Nanobody design against a DM2 domain-containing protein from Marchantiales

The binder covers a largely helical surface of this DM2 domain-containing protein, where aromatic and aliphatic side chains lie among lysines and arginines. It is a 119-residue nanobody that meets the target mainly through its three CDR loops.

Target sequence: MVLPAVKAAAAAAAKAAKKAAPKVPKAPGAVGSHGLTKAFTVSPALKKFVGTAEISRTETMKKLWAYIKDKNLQDPMAKREIVCDETLKQLFPEKERINFLEIPRLLSAHFPKKGQS

Starting design: QVQLVESGGGLVQAGGSLRLSCAASGSILDAYLVGWYRQAPGKQRELVAAIIMAGFTIYADSVKGRFTISRDNAKNTVYLQMNSLKPGDTAVYYCNLYKLDGDRWRHYWGQGTQVTVSS

Backbone model:
């Protein structure tokens, strides 16, 4: 019954033999509302790009655009067009250039299909 | 479902100004793009101006320096200030929101507002 606190299962005392040998801390509250910040396990290529195995679609979009701006990848004569460098070509195979409106669709290939997350 | 309602269109003489508004029924904070498109009779819909999630704007070449897009997130409203209007700006103007809906990115469109610029 050493589980009187959080996640305590009503049982016997010295039977703090819950499988939580070290106490599992509560989640850091990283889960946002669905559709805003829900994180997913992403493809290996996206993991390499963003530096983490799990990330939300909206946070990925922000990181991608920060990269595009930092590396000046927009065509100065056609700012709707992004010229892919070697890094972006790993995310978007066979794409020398992409239009900004394609980016959400192209990134979706790196996330689980509906119903698998 | 997000509904978009445009207003502020009308008839104006060349050289005049109009301010379009687009009220959204839901939050625009997580939109990849908030923007304005236009469609003249017999032509395809074209992008006029957009604010991208990264906070920068894109304008069609034909409206640069004359049109300004802005937004008020607290009011869930997008604006298009149109100055120095030309007859070639005559079109139906549509508000567009490209945002995450569940786990998919989707476009939402308004019904449009007519802008007519007389010579």
């Amino acid at each position: 019954m050493v589980l009187p606190a959080v996640k305590a299962a009503a049982a016997a005392a010295a039977k703090a033999a819950k499988k939580a040998a070290p106490k599992v801390p509560k989640a850091p509250g990283a889960v946002g509302s669905h559709g805003l910040t829900k994180a997913f396990t992403v493809s290996p290529a996206l993991k390499k790009f963003v530096g983490t195995a799990e990330i939300s679609r909206t946070e990925t979009m922000k990181k991608l655009w920060a990269y595009i701006k930092d590396k000046n990848l927009q065509d100065p004569m056609a700012k709707r067009e992004i010229v892919c460098d070697e890094t972006l070509k790993q995310l978007f195979p066979e794409k020398e250039r992409i239009n900004f409106l394609e980016i959400p669709r192209l990134l979706s290939a790196h996330f689980p299909k509906k119903g698998q997350s | 479902q997000v509904q978009l309602v445009e207003s502020g269109g009308g008839l104006v003489q060349a050289g005049g100004s109009l301010r379009l508004s687009c009220a959204a029924s839901g939050s625009i904070l997580d939109a990849y793009l908030v923007g304005w498109y236009r469609q003249a009779p017999g032509k395809q819909r074209e992008l006029v101006a957009a604010i991208i999630m990264a906070g920068f704007t894109i304008y069609a070449d034909s409206v640069k320096g004359r049109f300004t897009i802005s937004r008020d997130n607290a009011k869930n409203t997008v604006y298009l200030q149109m100055n120095s209007l030309k007859p070639g700006d005559t079109a139906v103007y549509y508000c567009n929101l490209y945002k995450l809906d569940g786990d998919r990115w989707r476009h939402y469109w308004g019904q449009g507002t007519q802008v007519t610029v007389s010579s």

Numbering is sequential along each chain and follows no antibody scheme. All structures and binding changes here are computed predictions, not observations. Each trial mutates the working design, the best so far, and is compared with it. Mutations always refer to the binder.

1. Y32R/Y59N/D103S alters all three loops. Tyr32 in CDR1 packs against target Met61, Trp65, Phe100 and Pro104, and hydrogen-bonds to Trp65 and the Phe100 backbone. Tyr59 in CDR2 has no lasting contact, and Asp103 in CDR3 touches target Lys114. The combination is predicted to render the binder far less sticky, and no reliable pose emerges. A charge in Tyr32's hydrophobic site is a plausible cause, though not an isolated one.

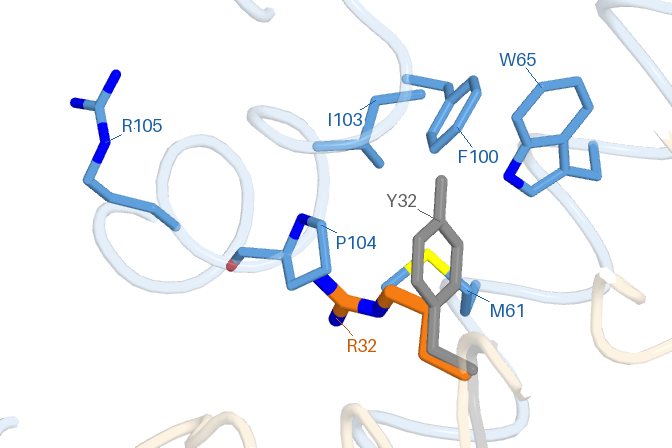
Y32R, overlaid on the earlier pose near target Met61, Trp65, Phe100 and Pro104, with the old side chain gray, the new one orange and target residues blue. Here and below, any dashes link polar atoms that lie close in one sampled model; the description keeps to bonds found in a majority of the models.

2. W105L replaces a CDR3 tryptophan lying against target Met61 and Pro104. The predicted consequence is weakened binding. Leucine touches target Pro104 and Arg105 but loses Met61, while binder Tyr32 picks up target Ile103. The broad indole probably spans this patch better than a shorter, branched side chain.

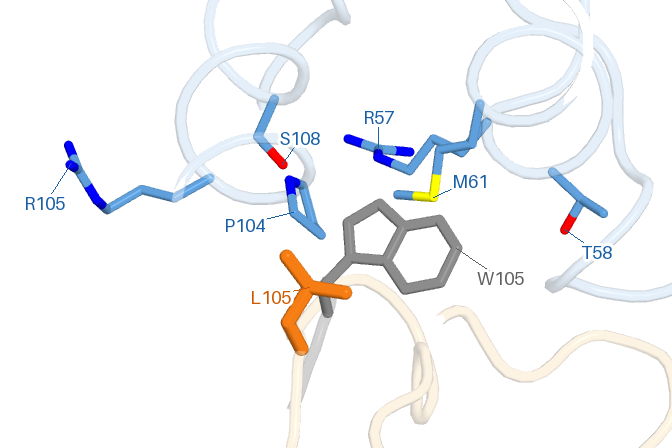
W105L beside target Met61, Pro104 and Arg105.

3. Y32F/D103S removes Tyr32's hydrogen-bonding hydroxyl and the Asp103 carboxylate near target Lys114. The pair pushes predicted binding downward. In a shifted pose, Phe32 keeps target Met61, Phe100 and Pro104 but loses Trp65 and both hydrogen bonds, and Ser103 only grazes target Ser117. The missing hydroxyl may matter, but either mutation could contribute.

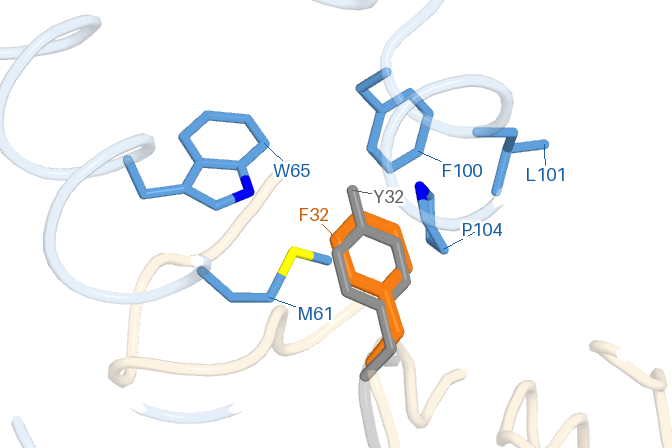
Y32F near target Met61, Trp65, Phe100 and Pro104, with the old binder overlaid on the new pose.

4. Y32Q/W105F changes two aromatics that share target Met61 and Pro104. For this pair, predicted binding is lower. The pose moves, yet Gln32 makes both of tyrosine's hydrogen bonds and Phe105 keeps both of tryptophan's partners. Packing on target Phe100 is lost at binder positions 32 and 47, suggesting that hydrogen bonds cannot replace hydrophobic coverage.

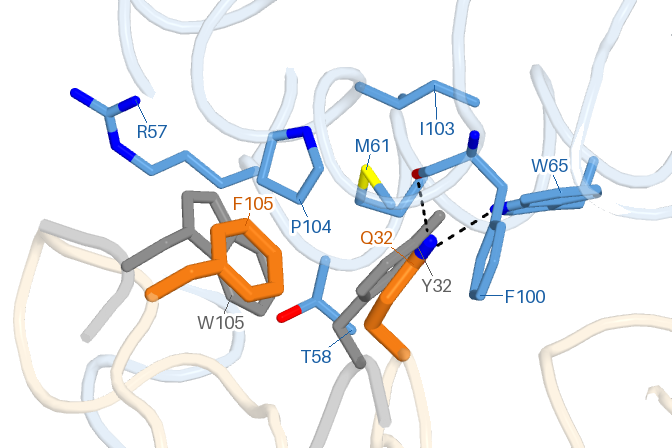
Y32Q/W105F among target Met61, Trp65, Phe100 and Pro104.

5. R104K swaps a CDR3 arginine that has no persistent target contact. The modelled binder is about as sticky as before, and the starting sequence remains the working design. Lysine also stays free, keeping the same charge. Binder Tyr98 gains a hydrogen bond to target Arg105, and Asp103 leaves target Lys114, with little net effect.

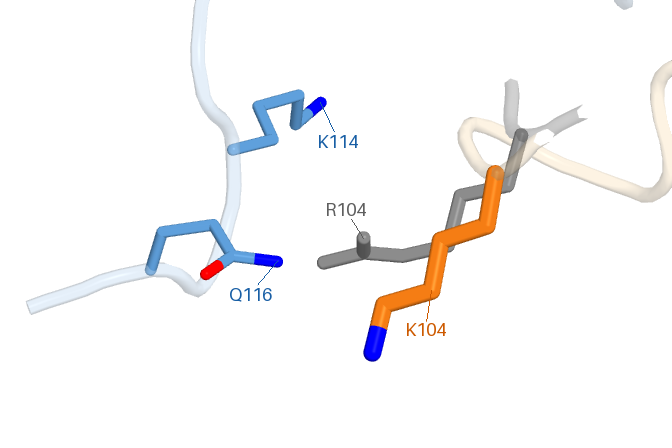
R104K with target Lys114 and Gln116.

6. Y32W/F56R enlarges the ring at Tyr32's site and replaces CDR2's Phe56, which rests on target Trp65, Lys69 and Gln74. The computed consequence is much weaker binding. The binder shifts, and Trp32 touches target Met61, Ile103 and Pro104 without either hydrogen bond. Arg56 keeps Trp65 and hydrogen-bonds to Gln74 but loses Lys69. Poor ring fit and like-charge repulsion are both possible, and a new salt bridge from binder Asp61 to target Lys79 does not compensate.

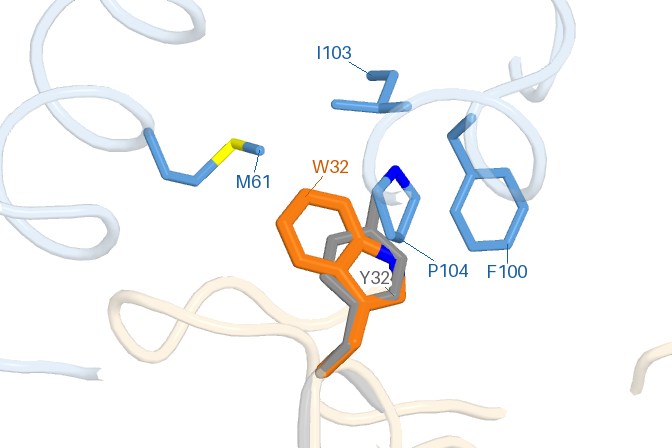
Y32W near target Met61, Phe100, Ile103 and Pro104, with the old binder overlaid on the new pose.

7. Y32E puts an acid in place of the ring between target Met61, Trp65, Phe100 and Pro104. It pushes predicted binding sharply downward, leaving no dependable pose. Although the target is rich in basic residues, this site is hydrophobic, and burying a carboxylate while losing the ring is probably costly.

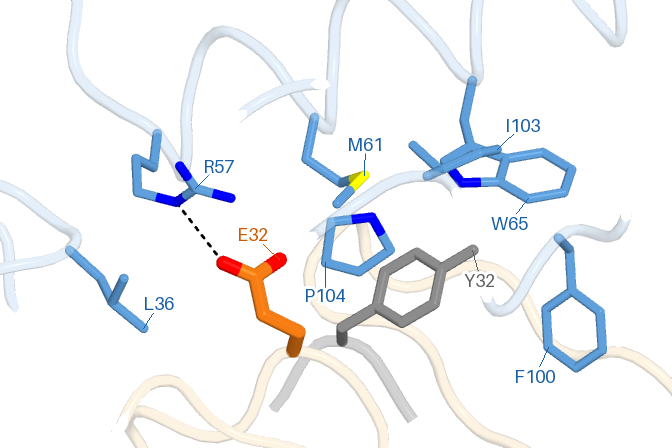
Y32E among target Met61, Trp65, Phe100 and Pro104.

8. L33R replaces the CDR1 leucine that touches target Phe100. For this mutation, predicted binding is far lower, and the complex cannot be placed with confidence. Binder Tyr32, Leu47, Ile52 and Ile58 also surround Phe100 in the working design, so a long, charged side chain likely disrupts a shared nonpolar enclosure.

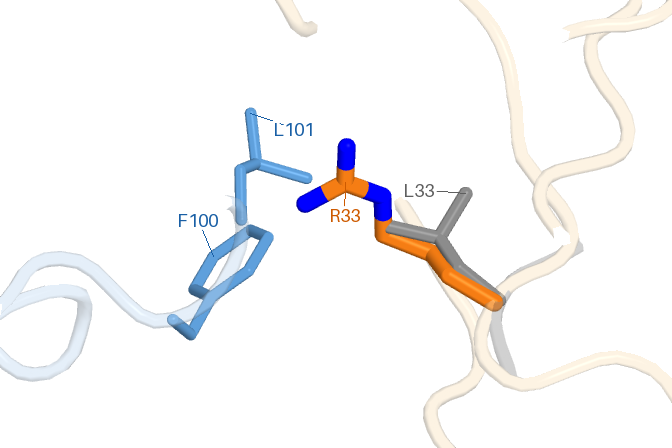
L33R, overlaid on the earlier pose beside target Phe100 and Leu101.

9. I58K/Y98M changes CDR2's Ile58, on target Phe100, and CDR3's Tyr98, on target Pro104. Together they render the modelled binder less sticky. Lys58 keeps Phe100 and reaches target Lys79, hydrogen-bonding to its backbone, while Met98 keeps Pro104. The pose shifts, however, and binder Tyr32 loses Phe100. That loss, or added positive charge beside Lys79, may outweigh the new bond.

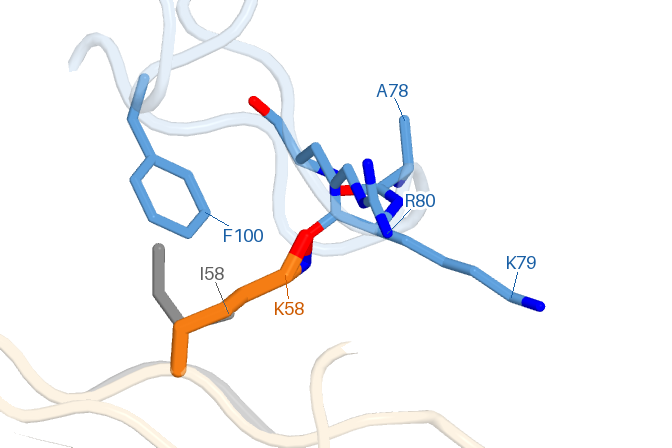
I58K near target Lys79, Arg80 and Phe100, with the old binder overlaid on the new pose.

10. D30M/A54M/F56H changes CDR1's Asp30, on target Leu36, CDR2's Ala54, on target Trp65, and Phe56, on target Trp65, Lys69 and Gln74. The predicted consequence is strengthened binding, and this becomes the working design. In a shifted pose, Met30 meets target Thr58, Met54 meets target Lys62, and His56 keeps Trp65 and Lys69. Binder Leu100 gains Leu36. Added nonpolar packing may help, but no single mutation can be credited.

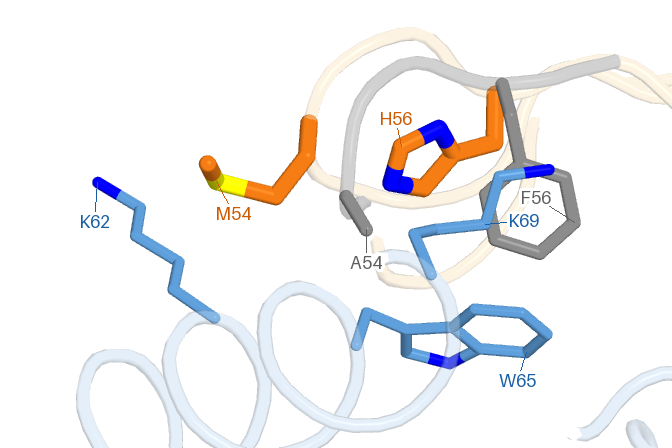
F56H/A54M near target Lys62, Trp65 and Lys69, with the old binder overlaid on the new pose.

11. L29F/M53G/Y98Q alters Leu29, which has no regular contact, Met53, on target Thr58 and Met61, and Tyr98, now on target Leu101 and Pro104. The set pushes computed binding steeply downward. The pose moves, Phe29 finds no partner, and Gly53 and Gln98 only brush target Trp65 and Leu101, respectively. Stripping two packing side chains at once is the likely cost.

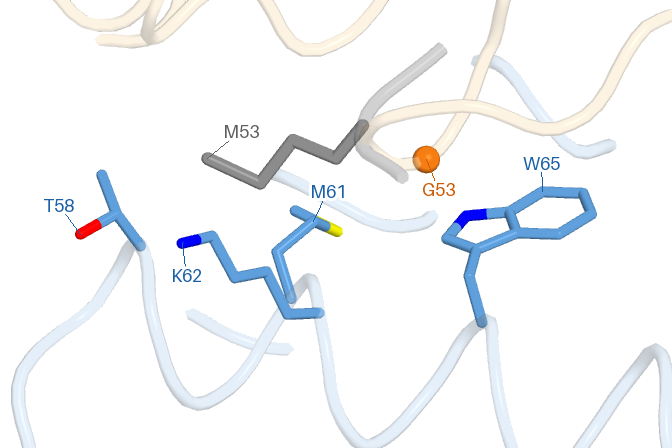
M53G near target Thr58, Met61, Lys62 and Trp65.

12. Y98F/D103A trims polar groups from Tyr98, on target Leu101 and Pro104, and Asp103, on target Lys114. For the pair, expected binding is lower. Phe98 keeps only Leu101, and Ala103 scarcely reaches target Ser117. The lost Pro104 contact may matter more, since trial 5 gives up Lys114 with little effect, but the mutations are not separated.

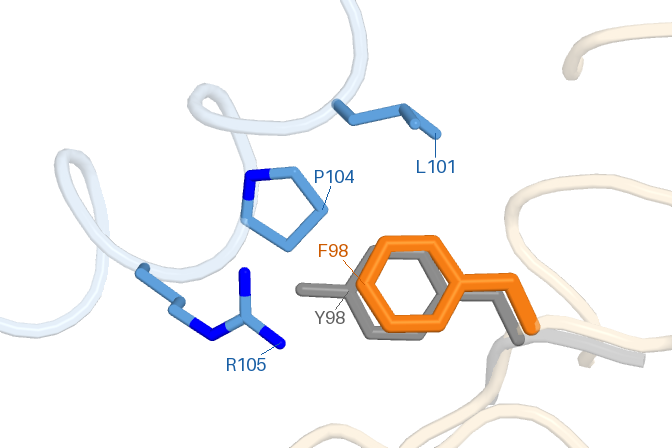
Y98F beside target Leu101, Pro104 and Arg105.

13. Y32F/Y98F/D103K removes the hydroxyls of two tyrosines touching target Pro104 and reverses the charge next to target Lys114. This renders the binder much less sticky in the prediction, with no trustworthy pose. Loss of Tyr32's hydrogen bonds and repulsion from a basic surface could both contribute.

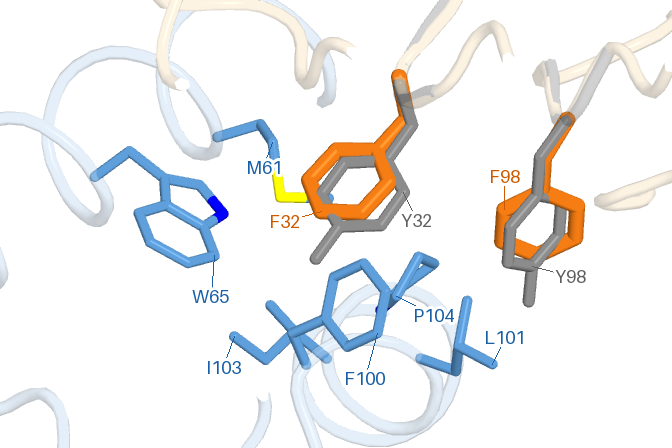
Y32F/Y98F, overlaid on the earlier pose near target Trp65, Phe100, Leu101 and Pro104.

14. M54I/W105S changes Met54, on target Lys62, and Trp105, on target Met61 and Pro104. The modelled consequence is weakened binding. As the pose shifts, Ile54 keeps Lys62 and adds target Trp65, but Ser105 hardly reaches Pro104, and binder Leu47 loses target Phe100. Removing the indole is the likelier cause, in line with trial 2.

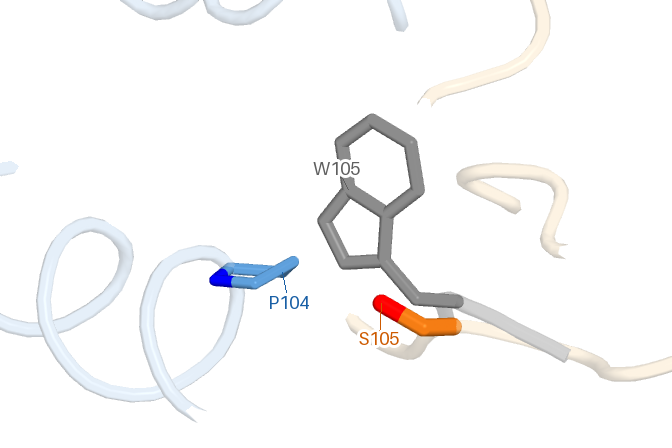
W105S beside target Pro104, with the old binder overlaid on the new pose.

15. M30G/I58F removes the side chain touching target Thr58 and enlarges Ile58, now against target Arg80 and Phe100. The pair pushes predicted binding upward and is carried forward. In the new pose, Gly30 just grazes target Leu36, while Phe58 keeps both partners and adds target Lys79; binder Leu47 leaves Arg80. An uncharged ring plausibly suits Phe100 and the long basic side chains beside it, though glycine may also help by freeing CDR1.

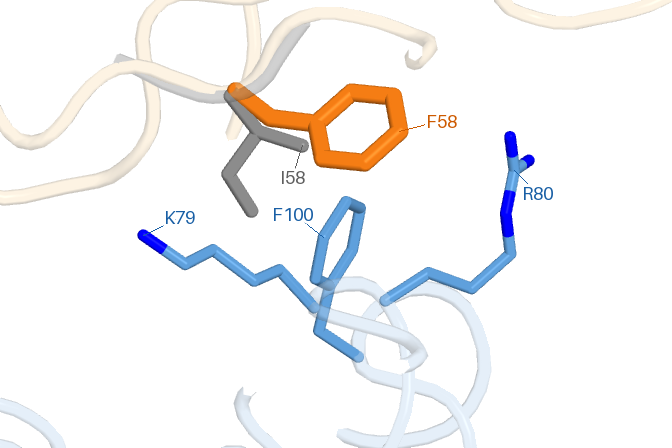
I58F near target Lys79, Arg80 and Phe100, with the old binder overlaid on the new pose.

16. Y32Q, on its own, replaces the tyrosine still packed among target Met61, Trp65, Phe100 and Pro104. For this mutation, predicted binding is much lower, and no credible pose remains. Glutamine can make the hydrogen bonds, as in trial 4, so the site appears to need the ring as well.

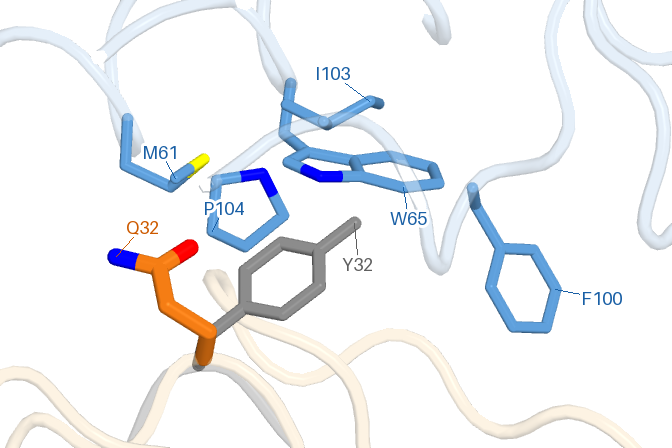
Y32Q, overlaid on the earlier pose near target Met61, Trp65, Phe100 and Pro104.

17. H56F restores the starting residue where histidine touches target Trp65 and Lys69. It renders the modelled binder stickier and joins the working design. With a shift in pose, Phe56 covers target Ile68 and Gln74 too, while binder Met54 gains Trp65 and a backbone hydrogen bond to Lys69. The site seems to prefer a nonpolar side chain, so trial 10 may have gained despite its histidine.

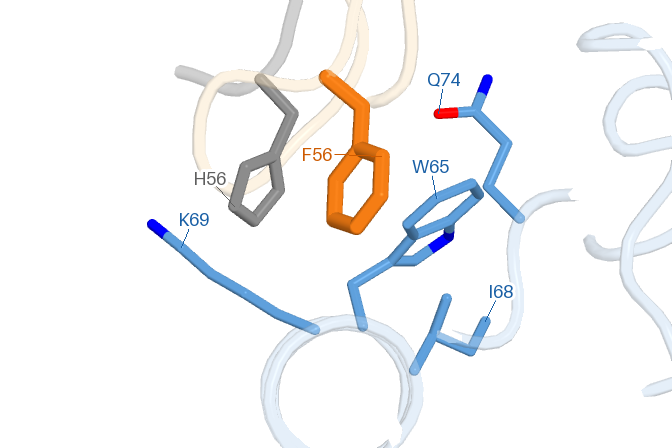
H56F among target Trp65, Ile68, Lys69 and Gln74.

18. F56L/D103T changes Phe56, on target Trp65, Ile68, Lys69 and Gln74, and Asp103, which now forms a salt bridge and a backbone hydrogen bond with target Arg57. The predicted consequence is roughly preserved binding, and the working design stays. Leu56 keeps Trp65 and Lys69, Thr103 keeps its packing and backbone bond with Arg57, and binder Tyr98 gains target Leu101. Neither the ring nor the salt bridge appears essential here.

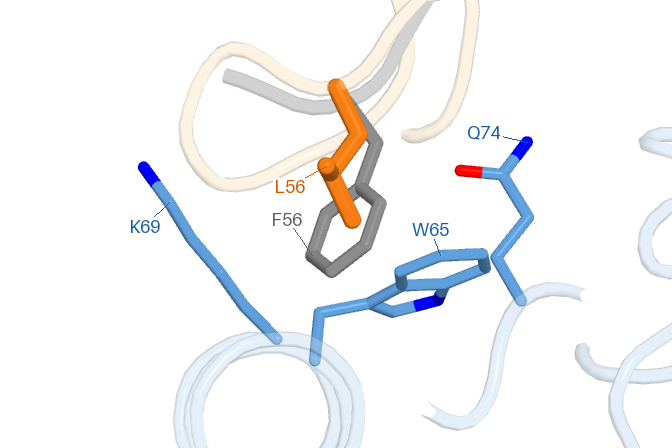
F56L near target Trp65, Lys69 and Gln74, with the old binder overlaid on the new pose.

19. Y32R/F58W/R104F changes Tyr32 in its hydrophobic site, Phe58 on target Lys79, Arg80 and Phe100, and Arg104, which skims target Lys114. The set pushes predicted binding far downward, without a reliable pose. Arg32 is the main suspect, as in trial 1, so little can be concluded about the other two mutations.

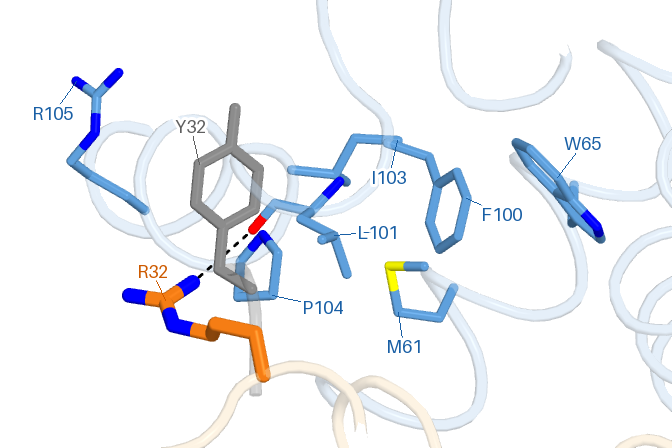
Y32R among target Met61, Trp65, Phe100 and Pro104.

The best design overall comes from trial 17 and differs from the start by D30G/A54M/I58F. Its predicted binding is far stronger than the starting design's, and its interface is modelled with confidence.

Final design: QVQLVESGGGLVQAGGSLRLSCAASGSILGAYLVGWYRQAPGKQRELVAAIIMMGFTFYADSVKGRFTISRDNAKNTVYLQMNSLKPGDTAVYYCNLYKLDGDRWRHYWGQGTQVTVSS

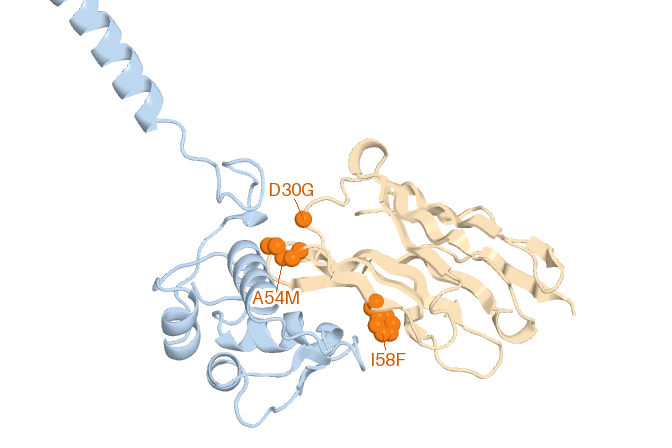
The final complex, with the target pale blue, the binder pale orange and side chains that differ from the start as orange spheres.

The predictions favor a binder that covers target Met61, Trp65, Phe100 and Pro104 with nonpolar side chains. Binder Tyr32 touches all four and hydrogen-bonds to the Phe100 backbone, and every variant replacing it fares worse. Binder Leu33, Leu47, Ile52 and Phe58 complete the enclosure of Phe100, while Trp105 supplies a broad ring across Met61 and Pro104, supported by Tyr98.

Along the target helix carrying Lys62, Trp65 and Lys69, the favored design has methionines at binder positions 53 and 54 and phenylalanine at 56, where leucine also appears tolerable. Binder position 30 needs no side chain, 104 accepts lysine, and 103 can be threonine, at least alongside Leu56. The predictions argue against charge at binder positions 32 and 33 and against shrinking Trp105. With less certainty, they also disfavor basic residues at 56, 58 and 103, and stripping the packing side chains at 53 and 98.